# Fitting a nanobody to a rhodanese domain-containing protein from Eubacteriales

The surface this nanobody covers runs from the target's N-terminal segment, where aromatic and basic side chains sit together, across a helix bearing acidic residues, to nearby strands and loops. The target is a rhodanese domain-containing protein from Eubacteriales. All structures and outcomes here are computed predictions, and none comes from an assay.

Target sequence: MGIFDRFKVLTVNDAINESRTDKNAVLIDIRAKDVYKRGYISGSINIPMTQLELIEKRVPDKEKKIYIVGSYDNEPKKAAKKLKKMGYENAIPGGRMEEHEGPLKKMK

Starting nanobody: QLQLVESGGGLVQAGGSMRLSCAASGTISLLIMGWHRQAPGKQRELVAKIIGNTINYDDSVKGRFTISRDNTKNTVYLQMNSLKVEDTAVYYCAAYNLAGPGEVYWGQGTQVTVSS

Numbering is sequential along each chain, with no antibody scheme applied. Each mutant is made from, and compared with, the working design, meaning the best one so far.

## 1. M33A

Met33, in the binder's CDR1, only grazes target Phe7. With alanine there, predicted binding is much weaker. No reliable docked arrangement emerges. Since so little direct contact is at stake, methionine may matter mainly for supporting the nanobody's own structure.

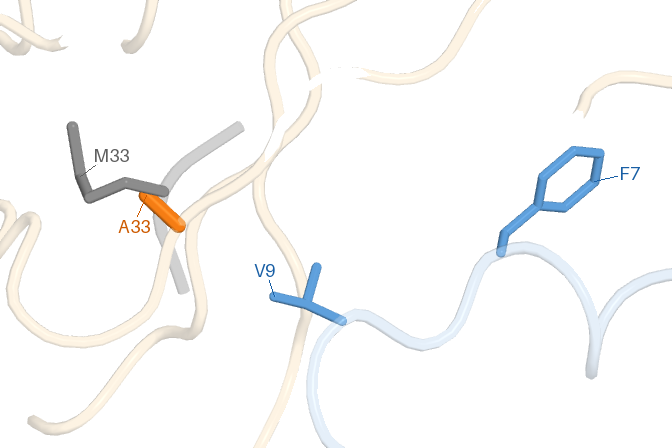
M33A beside target Phe7 and Val9, with the old side chain gray, the new one orange and target residues blue. Only one of the repeated predictions is pictured each time, with dashes for its possible hydrogen bonds; only those that persist from model to model count as bonds in the text.

## 2. Y96E

Tyr96 in CDR3 lies against target Phe7 and Lys8. Replacing it with glutamate is strongly disfavored by the calculation, which cannot place the mutant with confidence. An acid might seem a good partner for lysine, but the ring probably offers a broad packing surface that a carboxylate cannot.

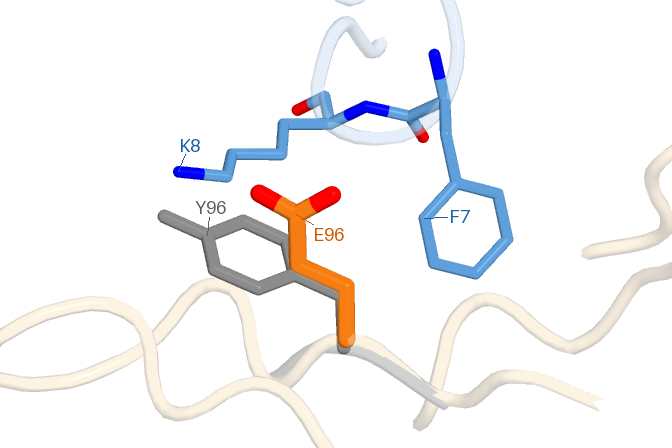
Y96E laid onto the earlier design's pose, with target Phe7 and Lys8.

## 3. L98V

This replacement shortens CDR3 Leu98, which touches target Leu10, Ile92 and Pro93. Predicted binding is stronger, and L98V joins the working design.

Valine keeps the contacts with Leu10 and Pro93. Binder Ala99 now also meets Pro93, while binder Thr54 stops packing against target Glu18. A smaller hydrophobic side chain may let the loop settle more comfortably on this nonpolar patch.

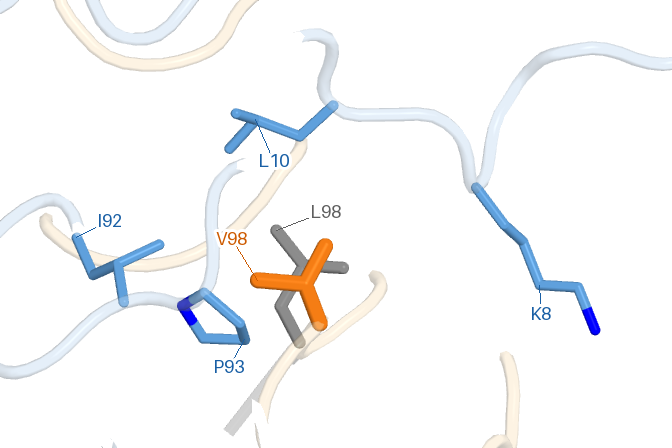
L98V with target Lys8, Leu10, Ile92 and Pro93.

## 4. K49Y

Lys49 in CDR2 hydrogen-bonds to the backbone of target Arg6 and Val9 and rests against Phe7. Tyrosine here is predicted to be very harmful, leaving no trustworthy model of the complex. Lysine's flexible chain and ammonium tip suit a cluster of backbone carbonyls, which a rigid phenol probably cannot serve.

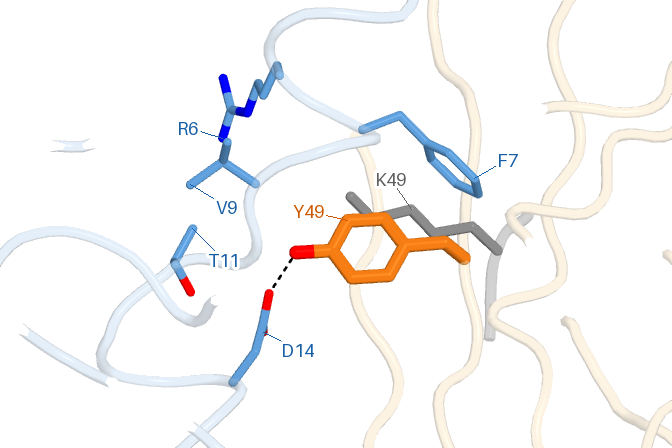
K49Y with target Arg6, Phe7, Val9, Thr11 and Asp14.

## 5. G34W

Tryptophan replaces CDR1 Gly34, which has only marginal contact with target Phe7. The change is computed to be highly unfavorable.

Trp34 does pack against Phe7, but binder Ile32, Ala94 and Tyr96 all lose their contact with that ring. Glycine apparently leaves the space that Phe7 occupies, so filling it trades a pocket for a shallower contact.

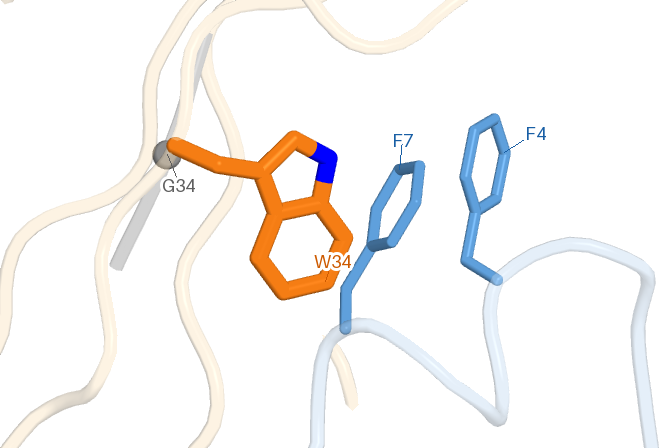
G34W with target Phe4 and Phe7.

## 6. T54H

Thr54 in CDR2 touches target Asp14 and hydrogen-bonds to Asn17 and Glu18, with its backbone also bonding to Glu18. Histidine makes predicted binding much weaker.

His54 lies against Asp14 and Asn17 and preserves most of the bonding, but the side-chain bond to Glu18 disappears. Threonine's compact hydroxyl group may be especially well placed for that carboxylate.

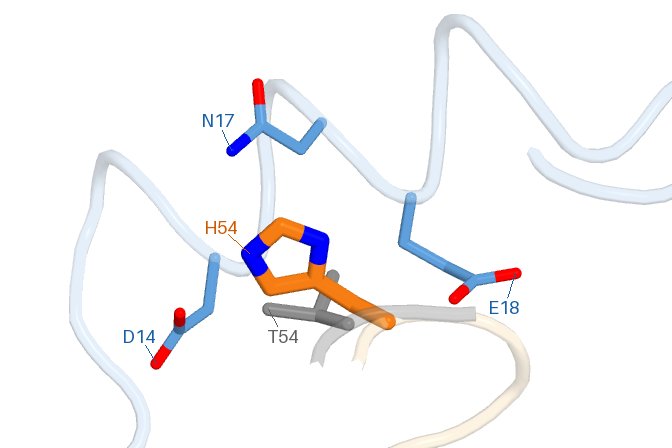
T54H with target Asp14, Asn17 and Glu18.

## 7. K49L

Leucine now takes the place of binder Lys49, which bonds to the target backbone at Arg6 and Val9 and contacts Phe7. The calculation heavily disfavors this mutant and finds no dependable binding mode. Leucine could offer Phe7 a greasy surface, but its side chain donates no hydrogen bonds. Together with K49Y, this suggests that the charged tip matters.

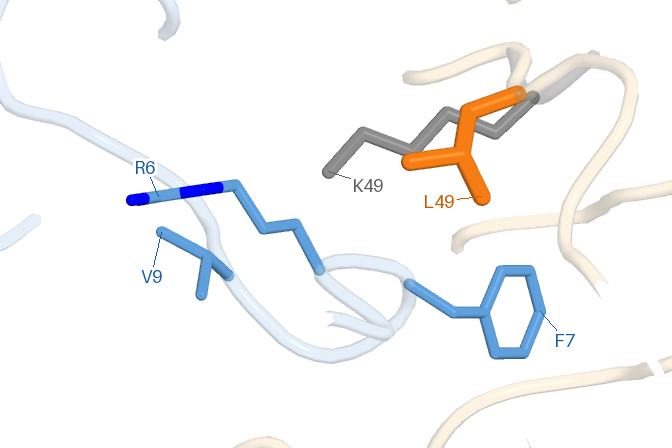
K49L superimposed on the earlier design's pose, with target Arg6, Phe7 and Val9.

## 8. G52L

Gly52 in CDR2, which just brushes target Glu18, becomes leucine. Predicted binding is much stronger, so the working design now carries G52L alongside L98V.

Leu52 packs against target Lys65, and its backbone hydrogen-bonds to Glu18. Binder Ile51 and Thr54 gain packing with Glu18, and binder Lys49 adds a bond to the Phe7 backbone. In exchange, binder Val98 leaves target Leu10 and Pro93, and binder Ala99 also leaves Pro93. Leucine plausibly steadies a flexible turn while covering the hydrocarbon part of Lys65.

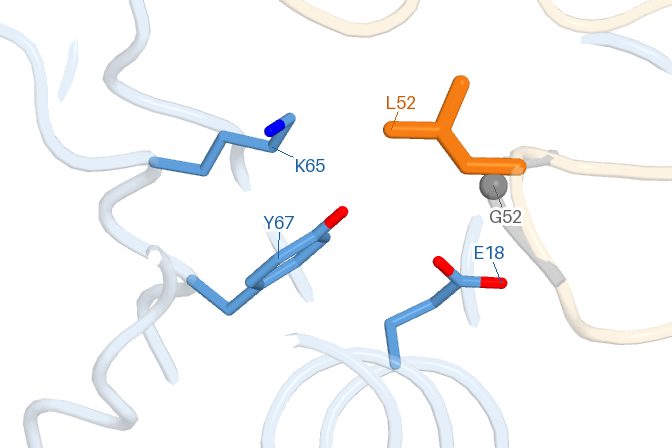
G52L with target Glu18, Lys65 and Tyr67.

## 9. I32P

Ile32 in CDR1 contacts target Phe7 and Lys8. Proline at this position is predicted to be severely harmful, and the mutant's placement becomes uncertain. Proline removes a backbone NH and restricts the chain, so it may distort CDR1 as well as giving up isoleucine's packing.

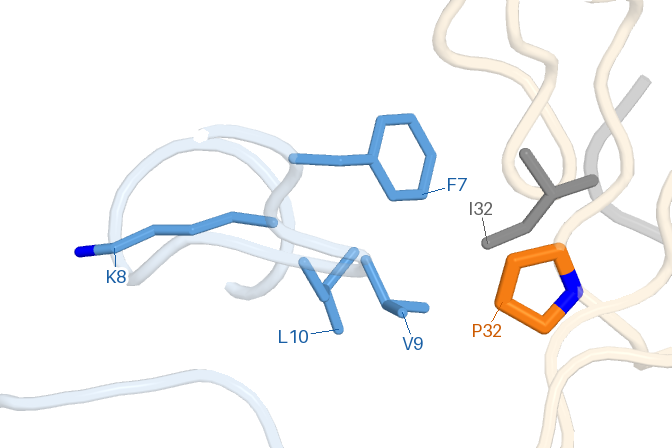
I32P with target Phe7, Lys8, Val9 and Leu10.

## 10. T54N

Asparagine replaces binder Thr54, which now packs against target Asp14 and Glu18 while bonding to Asn17 and Glu18. The result is computed to be very unfavorable, with no convincing complex. As with histidine, polarity alone seems insufficient, and threonine's short, branched shape probably counts too.

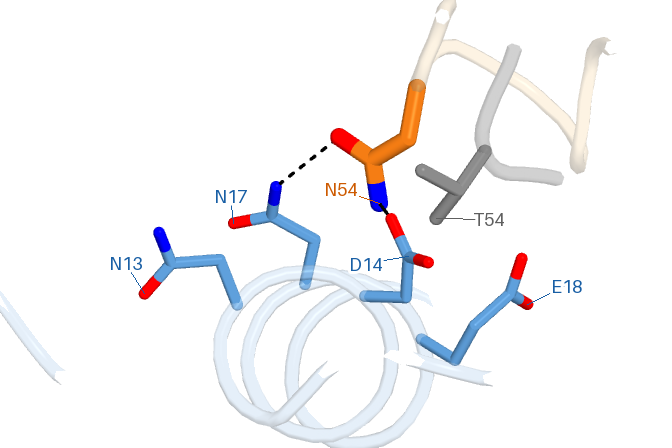
T54N with target Asn13, Asp14, Asn17 and Glu18.

## 11. G34R

Binder Gly34, at the fringe of contact with target Phe7, becomes arginine. Predicted binding is far weaker, and no well-defined pose is found. Arginine and tryptophan differ in chemistry but share bulk, so crowding of the Phe7 pocket is the simplest reading of both.

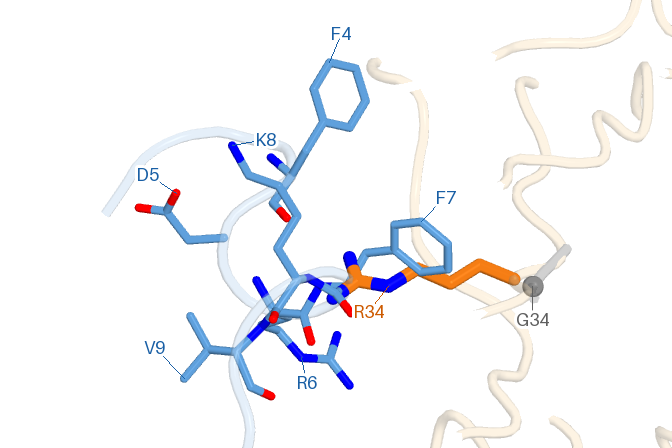
G34R laid onto the earlier design's pose, with target Phe4 through Val9.

## 12. A99Y

In the working design, CDR3 Ala99 touches target Asn90 and bonds through its backbone to Lys84. Tyrosine is strongly disfavored by the calculation.

Tyr99 packs against target Ala80 and Lys84, bonds to the Ala91 backbone, and uses its own backbone to bond to Lys81. CDR2 gains contacts with target Leu10, Asp22 and Ile92. However, binder Lys49 loses its bond to the Phe7 backbone, and binder Ile51 leaves Asp14 and Glu18. The new contacts seem to come at the expense of more valuable ones.

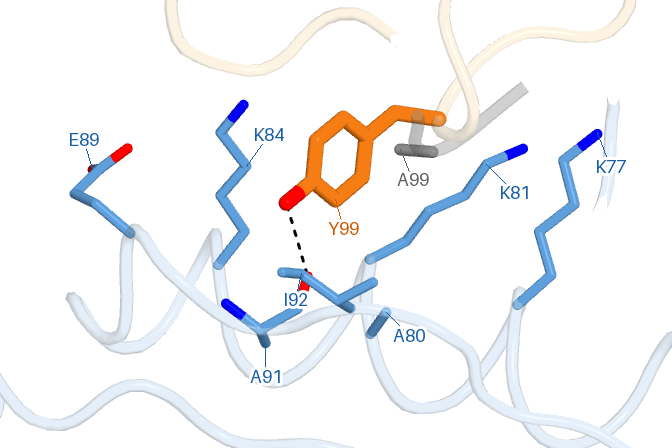
A99Y with the old binder laid onto the new pose, showing target residues including Ala80, Lys81, Lys84 and Ala91.

## 13. D58R

This replacement reverses the charge of CDR2 Asp58, which scarcely reaches target Arg6. It is predicted to be very harmful.

The nanobody shifts, leaving Arg58 in glancing contact with target Phe7. Binder Ile32 moves from Phe7 to Val9 and Leu10, and Lys49 gains a bond to the target's Lys8 backbone. Framework His36 and Leu46 lose Phe7 and Arg6, respectively. Repulsion from this basic stretch of the target could explain the movement.

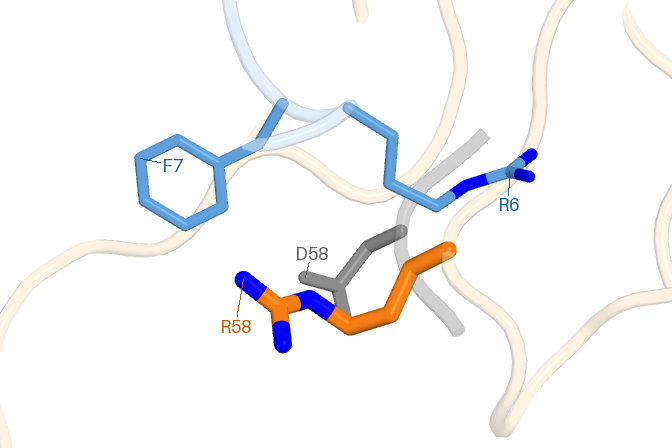
D58R with target Arg6 and Phe7.

## 14. Y96E

Glutamate is tried again at binder position 96, now with L98V and G52L present and the tyrosine still against target Phe7 and Lys8. Predicted binding is again much weaker, without a credible docking geometry. The gains elsewhere apparently cannot make up for losing this ring.

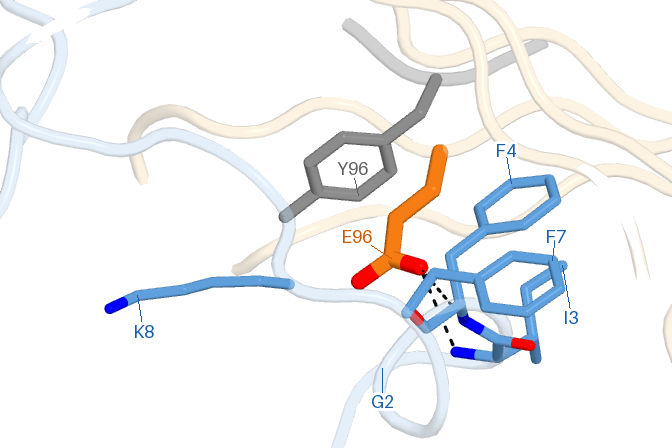
Y96E with target Gly2, Ile3, Phe4, Phe7 and Lys8.

## 15. K49Y

Tyrosine returns in place of binder Lys49, which now bonds to the backbone of target Arg6, Phe7 and Val9 and still packs against Phe7. The replacement is computed to be highly unfavorable. The complex again cannot be modelled reliably, consistent with lysine acting as an anchor in both backgrounds.

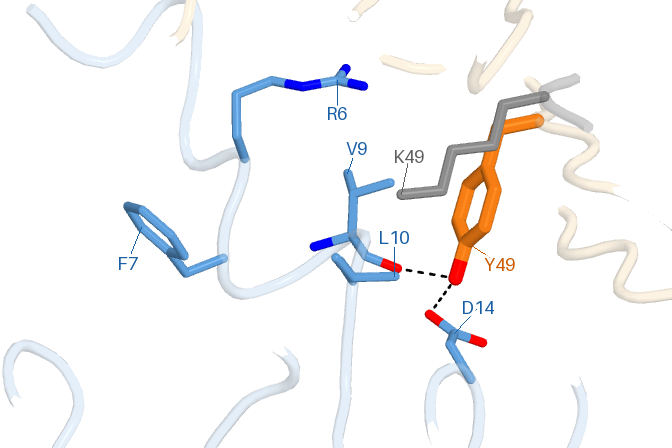
K49Y with target Arg6, Phe7, Val9, Leu10 and Asp14.

## 16. M33W

Binder Met33, still only skimming target Phe7, is enlarged to tryptophan. Predicted binding is far weaker.

Trp33 has equally little contact with Phe7, and the losses appear elsewhere. Binder Thr54 and Ala99 stop packing against target Glu18 and Asn90, respectively, and binder Gly100 loses its backbone bond to Lys84. With both smaller and larger residues disfavored, methionine may provide an internal fit that positions the loops, though the contacts do not establish this.

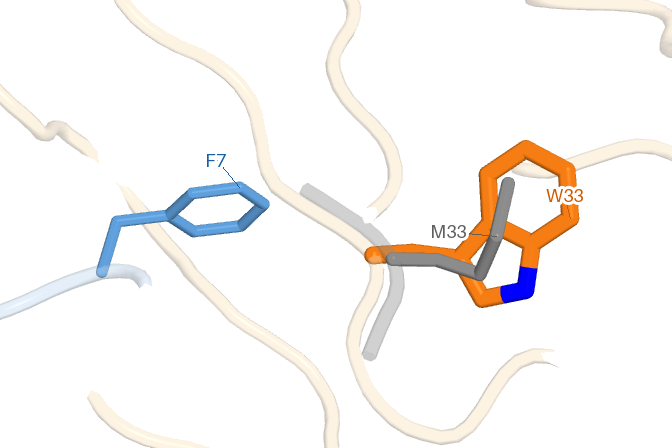
M33W beside target Phe7.

## What this target wants from a binder

The best design overall carries G52L and L98V. Its predicted binding is much stronger than that of the starting nanobody, and its interface is modelled with confidence.

Final nanobody: QLQLVESGGGLVQAGGSMRLSCAASGTISLLIMGWHRQAPGKQRELVAKIILNTINYDDSVKGRFTISRDNTKNTVYLQMNSLKVEDTAVYYCAAYNVAGPGEVYWGQGTQVTVSS

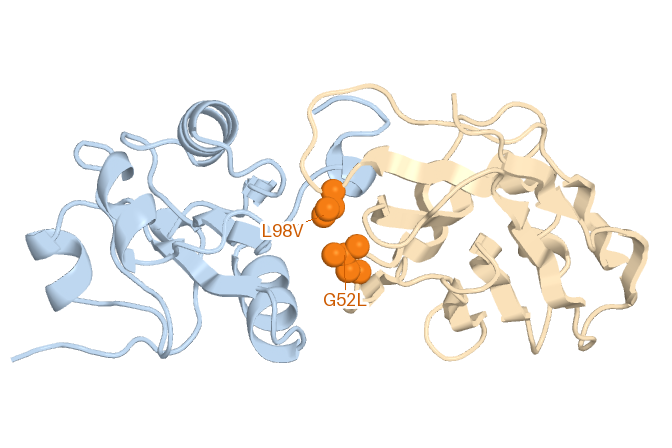
The whole final complex, with the target pale blue, the binder pale orange and the side chains changed by G52L and L98V as orange spheres.

The predictions favor a largely hydrophobic pocket for target Phe7, lined by binder Ile32, His36, Leu46, Ala94, Tyr96 and Val104, with Gly34 apparently leaving room for the ring. Beside it, they favor lysine at binder position 49 to engage the target backbone. Of the lining residues, only Ile32 and Tyr96 are tested by replacement, so the case for the others rests on contacts alone.

Along the target helix bearing Asp14, Asn17 and Glu18, the favored CDR2 combines packing from Ile51 with hydrogen bonds from Asn53 and the compact Thr54, while Leu52 reaches target Lys65. In CDR3, valine is preferred to leucine at position 98 and ends up against target Ile92, and the backbones of Ala99 and Gly100 bond to target Lys84.

On the binder, the calculations argue against bulk at 34 or 99, proline at 32, glutamate at 96, arginine at 58, and the tested departures from Met33, Lys49 and Thr54. They favor a new contact when it leaves the Phe7 pocket and the CDR2 hydrogen bonds in place.